# Mutating a nanobody against a glycogen debranching enzyme domain

The target is the glycogen debranching enzyme bacterial and archaeal type N-terminal domain-containing protein, from Bacteria.

Target sequence: MSINFGREICGDHTKAEEYEWLVTNGIGGYASGTLSGMLTRRYHGLLVGALKPPLERSLLLSKLDETVKYRDKYYPIHTNRWEDGTIEPSGYQNIESFTLEGTIPKWSFACADALLQKRIWMQHGQNTTYIQYALERGSSPIKLSIKALVNYRDYHGNTIDLSGNKSKL

Starting nanobody, numbered sequentially: QVQLQESGGGLVQPGGSLRLSCAASGFTLSKSIMSWVRQAPGEGREWVSSILSIGGTKYYADSVKGRFTIARDNVKNTLYLLMDSLKSDDTAVYYCARGGPLDLADSWGQGTQVTVSS

Structure prediction before any mutation:
């Protein structure tokens, strides 16, 4: 059974932060997050490695904060909630759709006429997460800027706290 | 209060089938990641299957893929594990778990014993 969420779900931050996805590597490692990319649970991460399967897990990559530059304008495709409850950036507003291809989560981001796809999967049997970005439509080149967060909680404070999370230090 | 109660375990011969049930109360089952986790005697916990809130997407450990099916009934607020082609290696206590992927959950049932023996 496949799913296909459009802007009615993805563009509503309340709904988009409640829906979770999961990929696994078959040895106890995983990646998991929300539709919007906001981290709402302690267990969320893009690479949670099984270092001594199945006994120990380590958070190795928390989050990617991505921004697309297209025709001299900037389009965030990530979403953060701050301690005061403010959502900034609101990258969820640029999600045109979310679907699963088999078990692989796939986002389509609309940045003006450009369509950028993001897919996440893990290598079976290895603590490796693949994150693929593909430009599927566009009349000009894009520039994709990615900030990797390896210790998201320390950097952004408590991102799962309803009181809002502190900015990075 | 969150409560999880498993049932449907028992003794079965190799190749047999069982259906485990997990009655949930105190939360809406479809709004959480729900998992089955098993623990054989003298072993650590082994994740078996999960069902996500997103469209009811289902995930299976390689050891059970093609033999086990996770399902939920949102009307009864009940999680199921349909086990077919059972092997002796499936002998374990099976736990229903809420609120995390794999064996990372915030709520657990008391478990139901499954024994596969000739």
């Amino acid at each position: 059974m496949s799913i296909n969420f459009g802007r009615e779900i993805c563009g509503d931050h309340t709904k988009a932060e409640e829906y979770e996805w999961l990929v696994t590597n078959g040895i106890g490692g995983y990646a998991s997050g929300t539709l919007s990319g906001m981290l709402t649970r302690r267990y969320h991460g893009l690479l949670v490695g099984a270092l001594k399967p199945p006994l120990e897990r380590s958070l190795l990559l928390s989050k990617l904060d991505e921004t697309v530059k297209y025709r001299d304008k900037y389009y965030p495709i990530h979403t953060n909630r701050w301690e005061d409850g403010t959502i900034e950036p609101s990258g969820y507003q640029n999600i045109e759709s979310f679907t699963l291809e088999g078990t692989i989560p796939k986002w389509s981001f609309a940045c003006a006429d450009a369509l950028l796809q993001k897919r996440i999967w893990m290598q079976h049997g290895q603590n490796t997460t693949y994150i693929q970005y593909a430009l599927e439509r566009g009349s000009s080149p894009i520039k994709l800027s990615i900030k990797a967060l390896v210790n998201y909680r320390d950097y952004h404070g408590n991102t799962i706290d309803l009181s809002g999370n502190k900015s990075k230090l | 209060q969150v409560q999880l109660q498993e049932s449907g375990g028992g003794l079965v011969q190799p190749g047999g089938s069982l259906r485990l049930s997990c009655a949930a109360s105190g939360f809406t089952l479809s709004k959480s990641i729900m998992s089955w986790v098993r623990q054989a005697p003298g072993e650590g916990r082994e994740w078996v299957s999960s069902i996500l809130s997103i469209g009811g997407t289902k995930y299976y450990a390689d050891s059970v893929k093609g033999r086990f099916t996770i399902a939920r009934d949102n009307v009864k607020n009940t999680l199921y594990l349909l086990m077919d082609s059972l092997k002796s290696d499936d002998t374990a206590v099976y736990y229903c778990a809420r609120g995390g992927p794999l064996d990372l959950a915030d709520s657990w049932g008391q478990g139901t014993q499954v024994t596969v023996s000739s």

All structures and binding effects here are computed, not measured.

## P101Y+L102E

P101Y+L102E is predicted to be strongly deleterious, so the starting design stays. In the nanobody's CDR3, P101 rests against target L22, Y30 and Y43, and L102 against target G28, Y30 and R57. The mutant cannot be placed reliably; added bulk or charge may disrupt this packing.

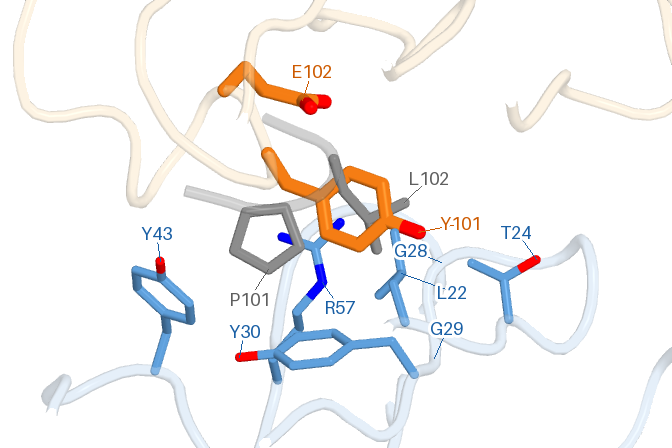
P101Y+L102E overlaid on the earlier pose near target Y30, Y43 and R57, with old side chains gray, new ones orange and target residues blue. In every panel, a dashed line is a polar contact in that particular model; only those that persist from model to model count as bonds in the text.

## I33K+T57F

I33K+T57F is expected to hurt badly. Beforehand, I33 in CDR1 lies against target E20, and T57 in CDR2 grazes target L100. A lysine near glutamate looks attractive, but no dependable pose emerges to support a salt bridge.

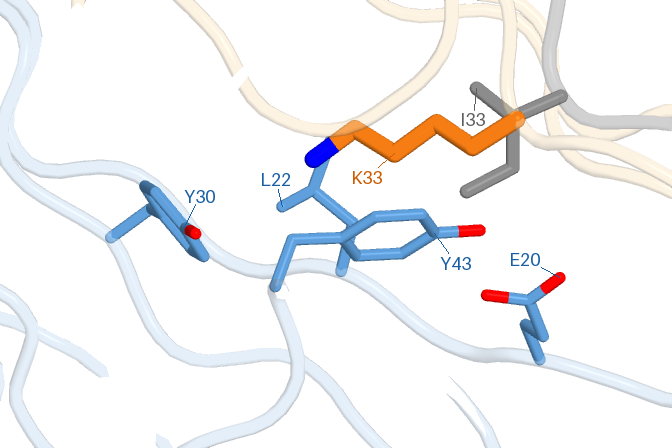
I33K beside target E20, L22, Y30 and Y43.

## I54K+P101Y

I54K+P101Y is predicted to be very harmful. I54 in CDR2 nestles among target F5, Y19, E20, W21, L35 and F98. Burying a charge in this largely hydrophobic pocket is probably costly, although the mutant's placement is uncertain and P101Y could also be responsible.

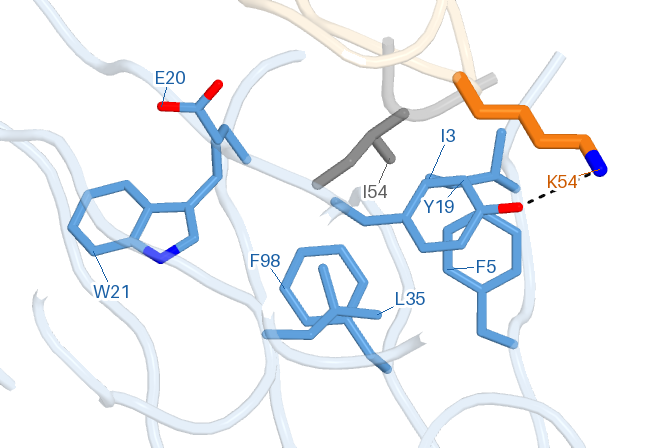
I54K among target F5, Y19, W21, L35 and F98.

## Y59R+P101A

Combining Y59R+P101A is expected to hurt severely. Y59 in CDR2 hydrogen-bonds to the backbone of target L22 and contacts L22 and T103. Replacing it while shrinking nanobody P101 may loosen both loops, but the new contacts cannot be established.

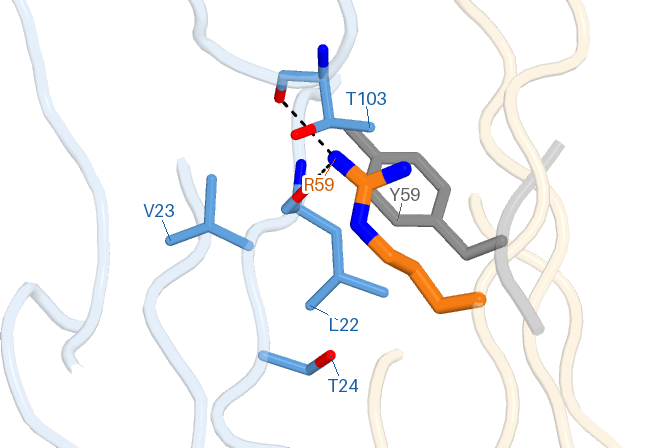
Y59R beside target L22, V23, T24 and T103.

## I54A+Y59M+G100F

I54A+Y59M+G100F is predicted to be highly deleterious. With no trustworthy pose, chemistry offers only possibilities: alanine underfills the pocket around nanobody I54, methionine lacks the hydroxyl of Y59, and phenylalanine adds bulk where G100 in CDR3 skims target Y43.

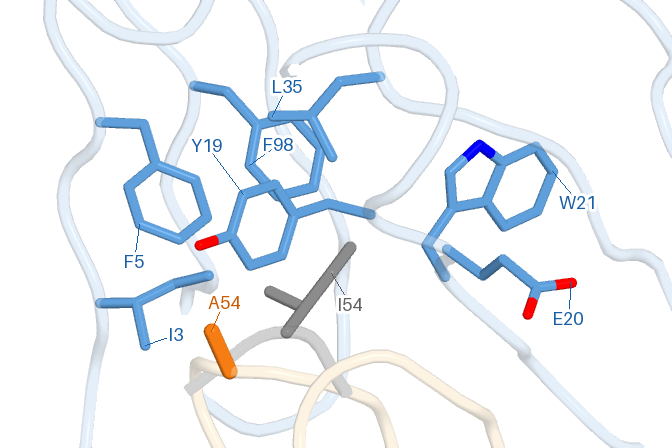
I54A among target F5, Y19, W21, L35 and F98.

## S53T+G100S

S53T+G100S is expected to hurt. S53 in CDR2 only brushes target E18, Y19 and E20, and nanobody G100 makes similarly little contact. These contacts do not explain the loss, and the mutant's position is unresolved.

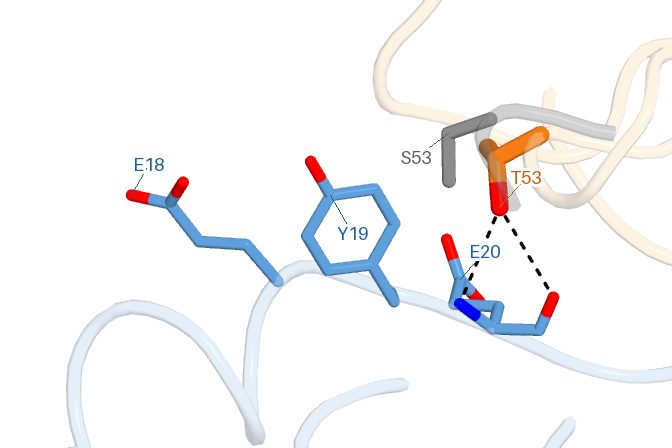
S53T beside target E18, Y19 and E20.

## S53T+G100I+L104I

S53T+G100I+L104I is predicted to be harmful, leaving the start as the best design so far. L104 in CDR3 originally leans on target Y30. All the new side chains branch next to the backbone and might restrict the loops, though there is no reliable pose to check.

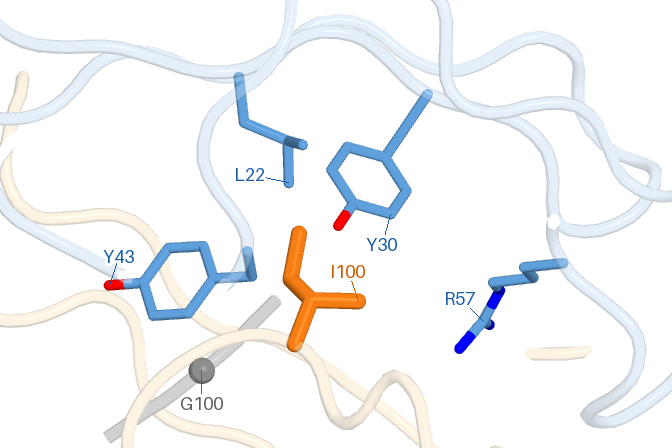
G100I near target L22, Y30, Y43 and R57.

## T57V+L102N

T57V+L102N is predicted to be beneficial, and both mutations are carried forward. Nanobody V57 keeps a light touch on target L100 and adds one on T103. Nanobody N102 gives up leucine's packing and merely skirts target G28, Y30 and V48.

The whole nanobody shifts: its I33 reaches target L22, and its framework W47 settles against target G26 and G28. In exchange, nanobody P101 leaves target Y43, L104 leaves target Y30, and D103 loses its salt bridge to target R57. The benefit may come from this repositioning more than from either new side chain's own contacts.

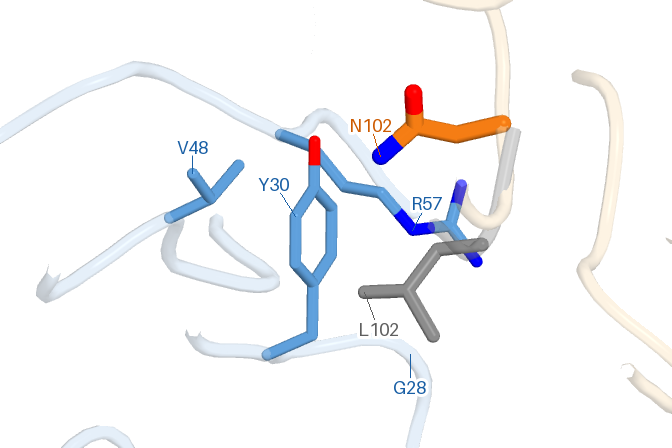
L102N near target G28, Y30, V48 and R57, with the old binder overlaid on the new pose.

## S32Y+L52A+D106I

S32Y+L52A+D106I is expected to help greatly, and this mutant becomes the best design so far. In CDR1, S32 hardly reaches target E20, whereas Y32 hydrogen-bonds to target R41 and lies against R41 and Y43. In CDR2, A52 keeps leucine's contact with target L22 but releases W21. In CDR3, I106 trades aspartate's salt bridge with target R41 for packing against R42 and Y43.

Nanobody R98 also no longer sits close to the like-charged target R41. Better packing plausibly outweighs the lost salt bridge, but the mutations' contributions cannot be separated.

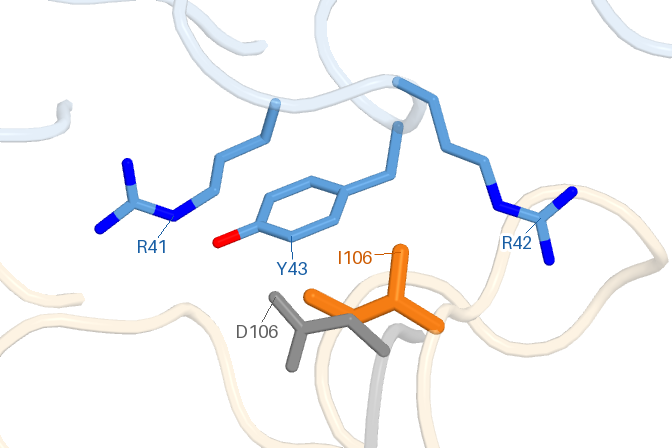
D106I beside target R41, R42 and Y43.

## G100E+D103S

G100E+D103S is predicted to be very harmful. Before mutation, nanobody G100 lightly contacts target Y30 and Y43, and D103 hydrogen-bonds to target S58. No convincing pose results. Every mutant replacing G100 fares worse, suggesting a need for glycine's size or flexibility, although none changes it alone.

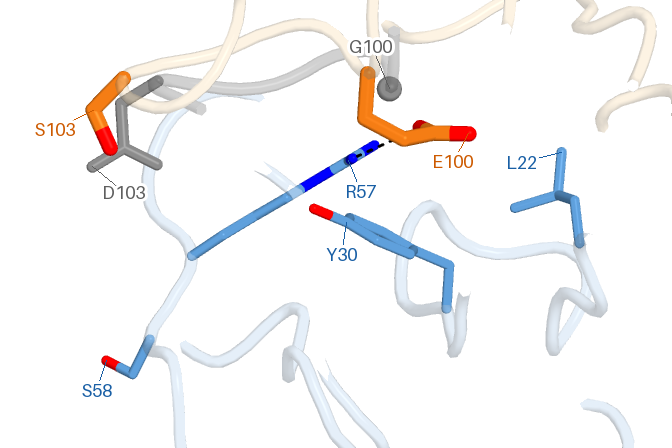
G100E+D103S near target L22, Y30, R57 and S58.

## K31W+I33V+Y59L

K31W+I33V+Y59L is expected to hurt considerably. In CDR1, W31 still touches target E18 but cannot form lysine's salt bridge. Nanobody L59 keeps packing along target L22, V23 and T24 but loses tyrosine's hydrogen bond. Since nanobody V33 retains its contacts and adds others, the lost polar interactions are the likelier cause.

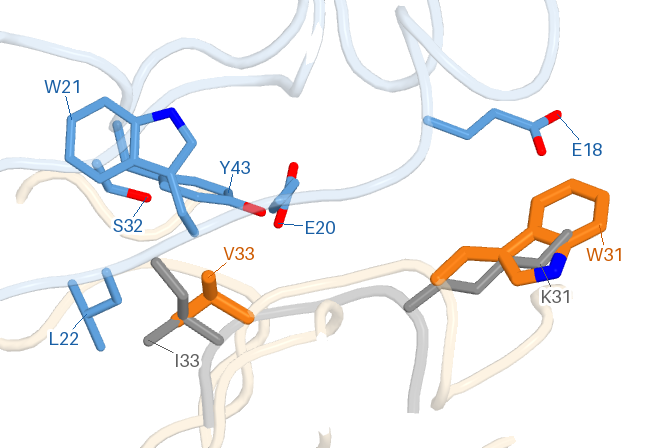
K31W+I33V near target E18, E20, L22 and Y43.

## A52R+S53I

A52R+S53I is predicted to be strongly deleterious. Nanobody R52 reaches beyond alanine's contact with target L22 to W21 and L100, and hydrogen-bonds to the target backbone at L22 and T103. Nanobody I53 meets target E20, as serine does. The contacts do not explain the result; burying arginine's charge may cost more than they repay.

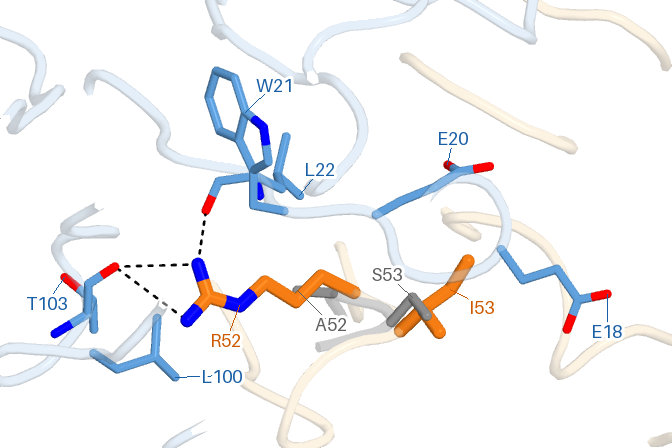
A52R+S53I near target E20, W21, L22, L100 and T103.

## A52M+G55P+I106D

A52M+G55P+I106D is expected to hurt substantially. Nanobody M52 adds contact with target W21, but D106 loses target Y43 without recovering the earlier salt bridge. In CDR2, P55 drops glycine's faint contacts with target I3 and L100. Its neighbor I54 loses target Y19 and a backbone hydrogen bond to target E20, suggesting that proline or the larger methionine distorts the loop.

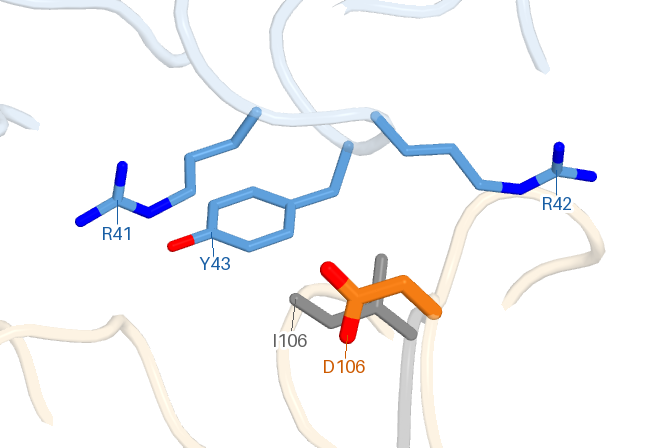
I106D beside target R41, R42 and Y43.

## K31R+Y32S+A105P

K31R+Y32S+A105P is predicted to be severely harmful, so the best design so far is unchanged. Nanobody R31 preserves the salt bridge to target E18, while S32 loses tyrosine's hold on target R41 and Y43. Proline has no backbone NH to donate, and the backbone hydrogen bonds from nanobody positions 104 and 105 to target R42 both disappear, plausibly unfastening CDR3.

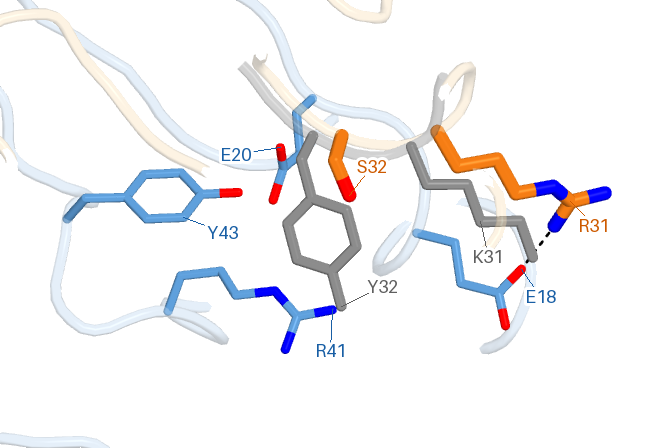
K31R+Y32S near target E18, E20, R41 and Y43.

## Y32S+S53N

Y32S+S53N is predicted to be helpful, and both mutations are kept. Nanobody N53 retains contact with target E20, adds Y19 and hydrogen-bonds to the backbone of target E18. Nanobody S32 again surrenders tyrosine's interactions, and R98 returns near target R41, while D103 gains a backbone hydrogen bond to target R42.

The new bonds may offset the losses. Nanobody Y32 is dispensable here, so its removal alone probably does not explain the previous mutant's outcome.

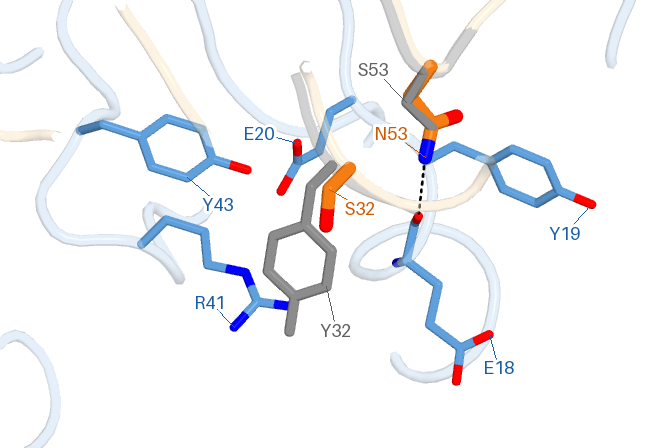
Y32S+S53N near target E18, Y19, E20, R41 and Y43.

## The final design

The best design overall carries L52A+S53N+T57V+L102N+D106I, together predicted to be highly beneficial relative to the start.

Final sequence: QVQLQESGGGLVQPGGSLRLSCAASGFTLSKSIMSWVRQAPGEGREWVSSIANIGGVKYYADSVKGRFTIARDNVKNTLYLLMDSLKSDDTAVYYCARGGPNDLAISWGQGTQVTVSS

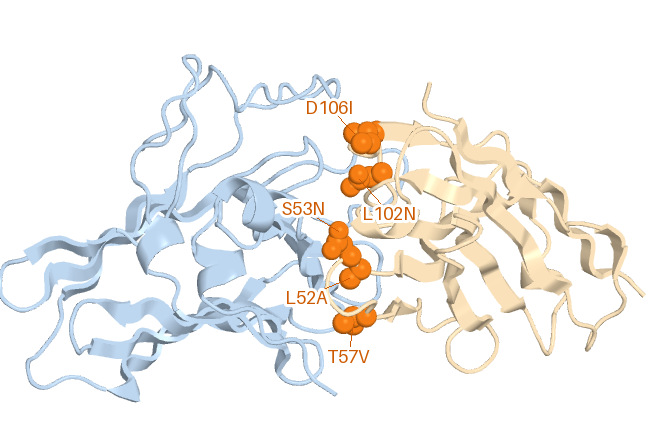
The final complex, with the target pale blue, the nanobody pale orange and side chains that differ from the start as orange spheres.

## What this target wants

Because every mutant combines mutations, preferences at individual positions are inferences. In CDR2, the predictions favor hydrophobic I54 in the pocket lined by target F5, Y19, W21 and F98, a small residue at 52, and N53 and Y59 hydrogen-bonding to the target backbone. In CDR1, they favor a positive charge at 31 facing target E18, and aliphatic I33 against target L22 and Y43.

Framework W47 and compact P101 cover the surface around target G28. Further along CDR3, the predictions favor hydrophobic L104 and I106 against target Y43, with the backbone of positions 103 to 105 free to bond to target R42.

They disfavor charge or lost bulk at nanobody position 54, long side chains at 52, proline at 55 or 105, and replacing Y59, G100 or P101.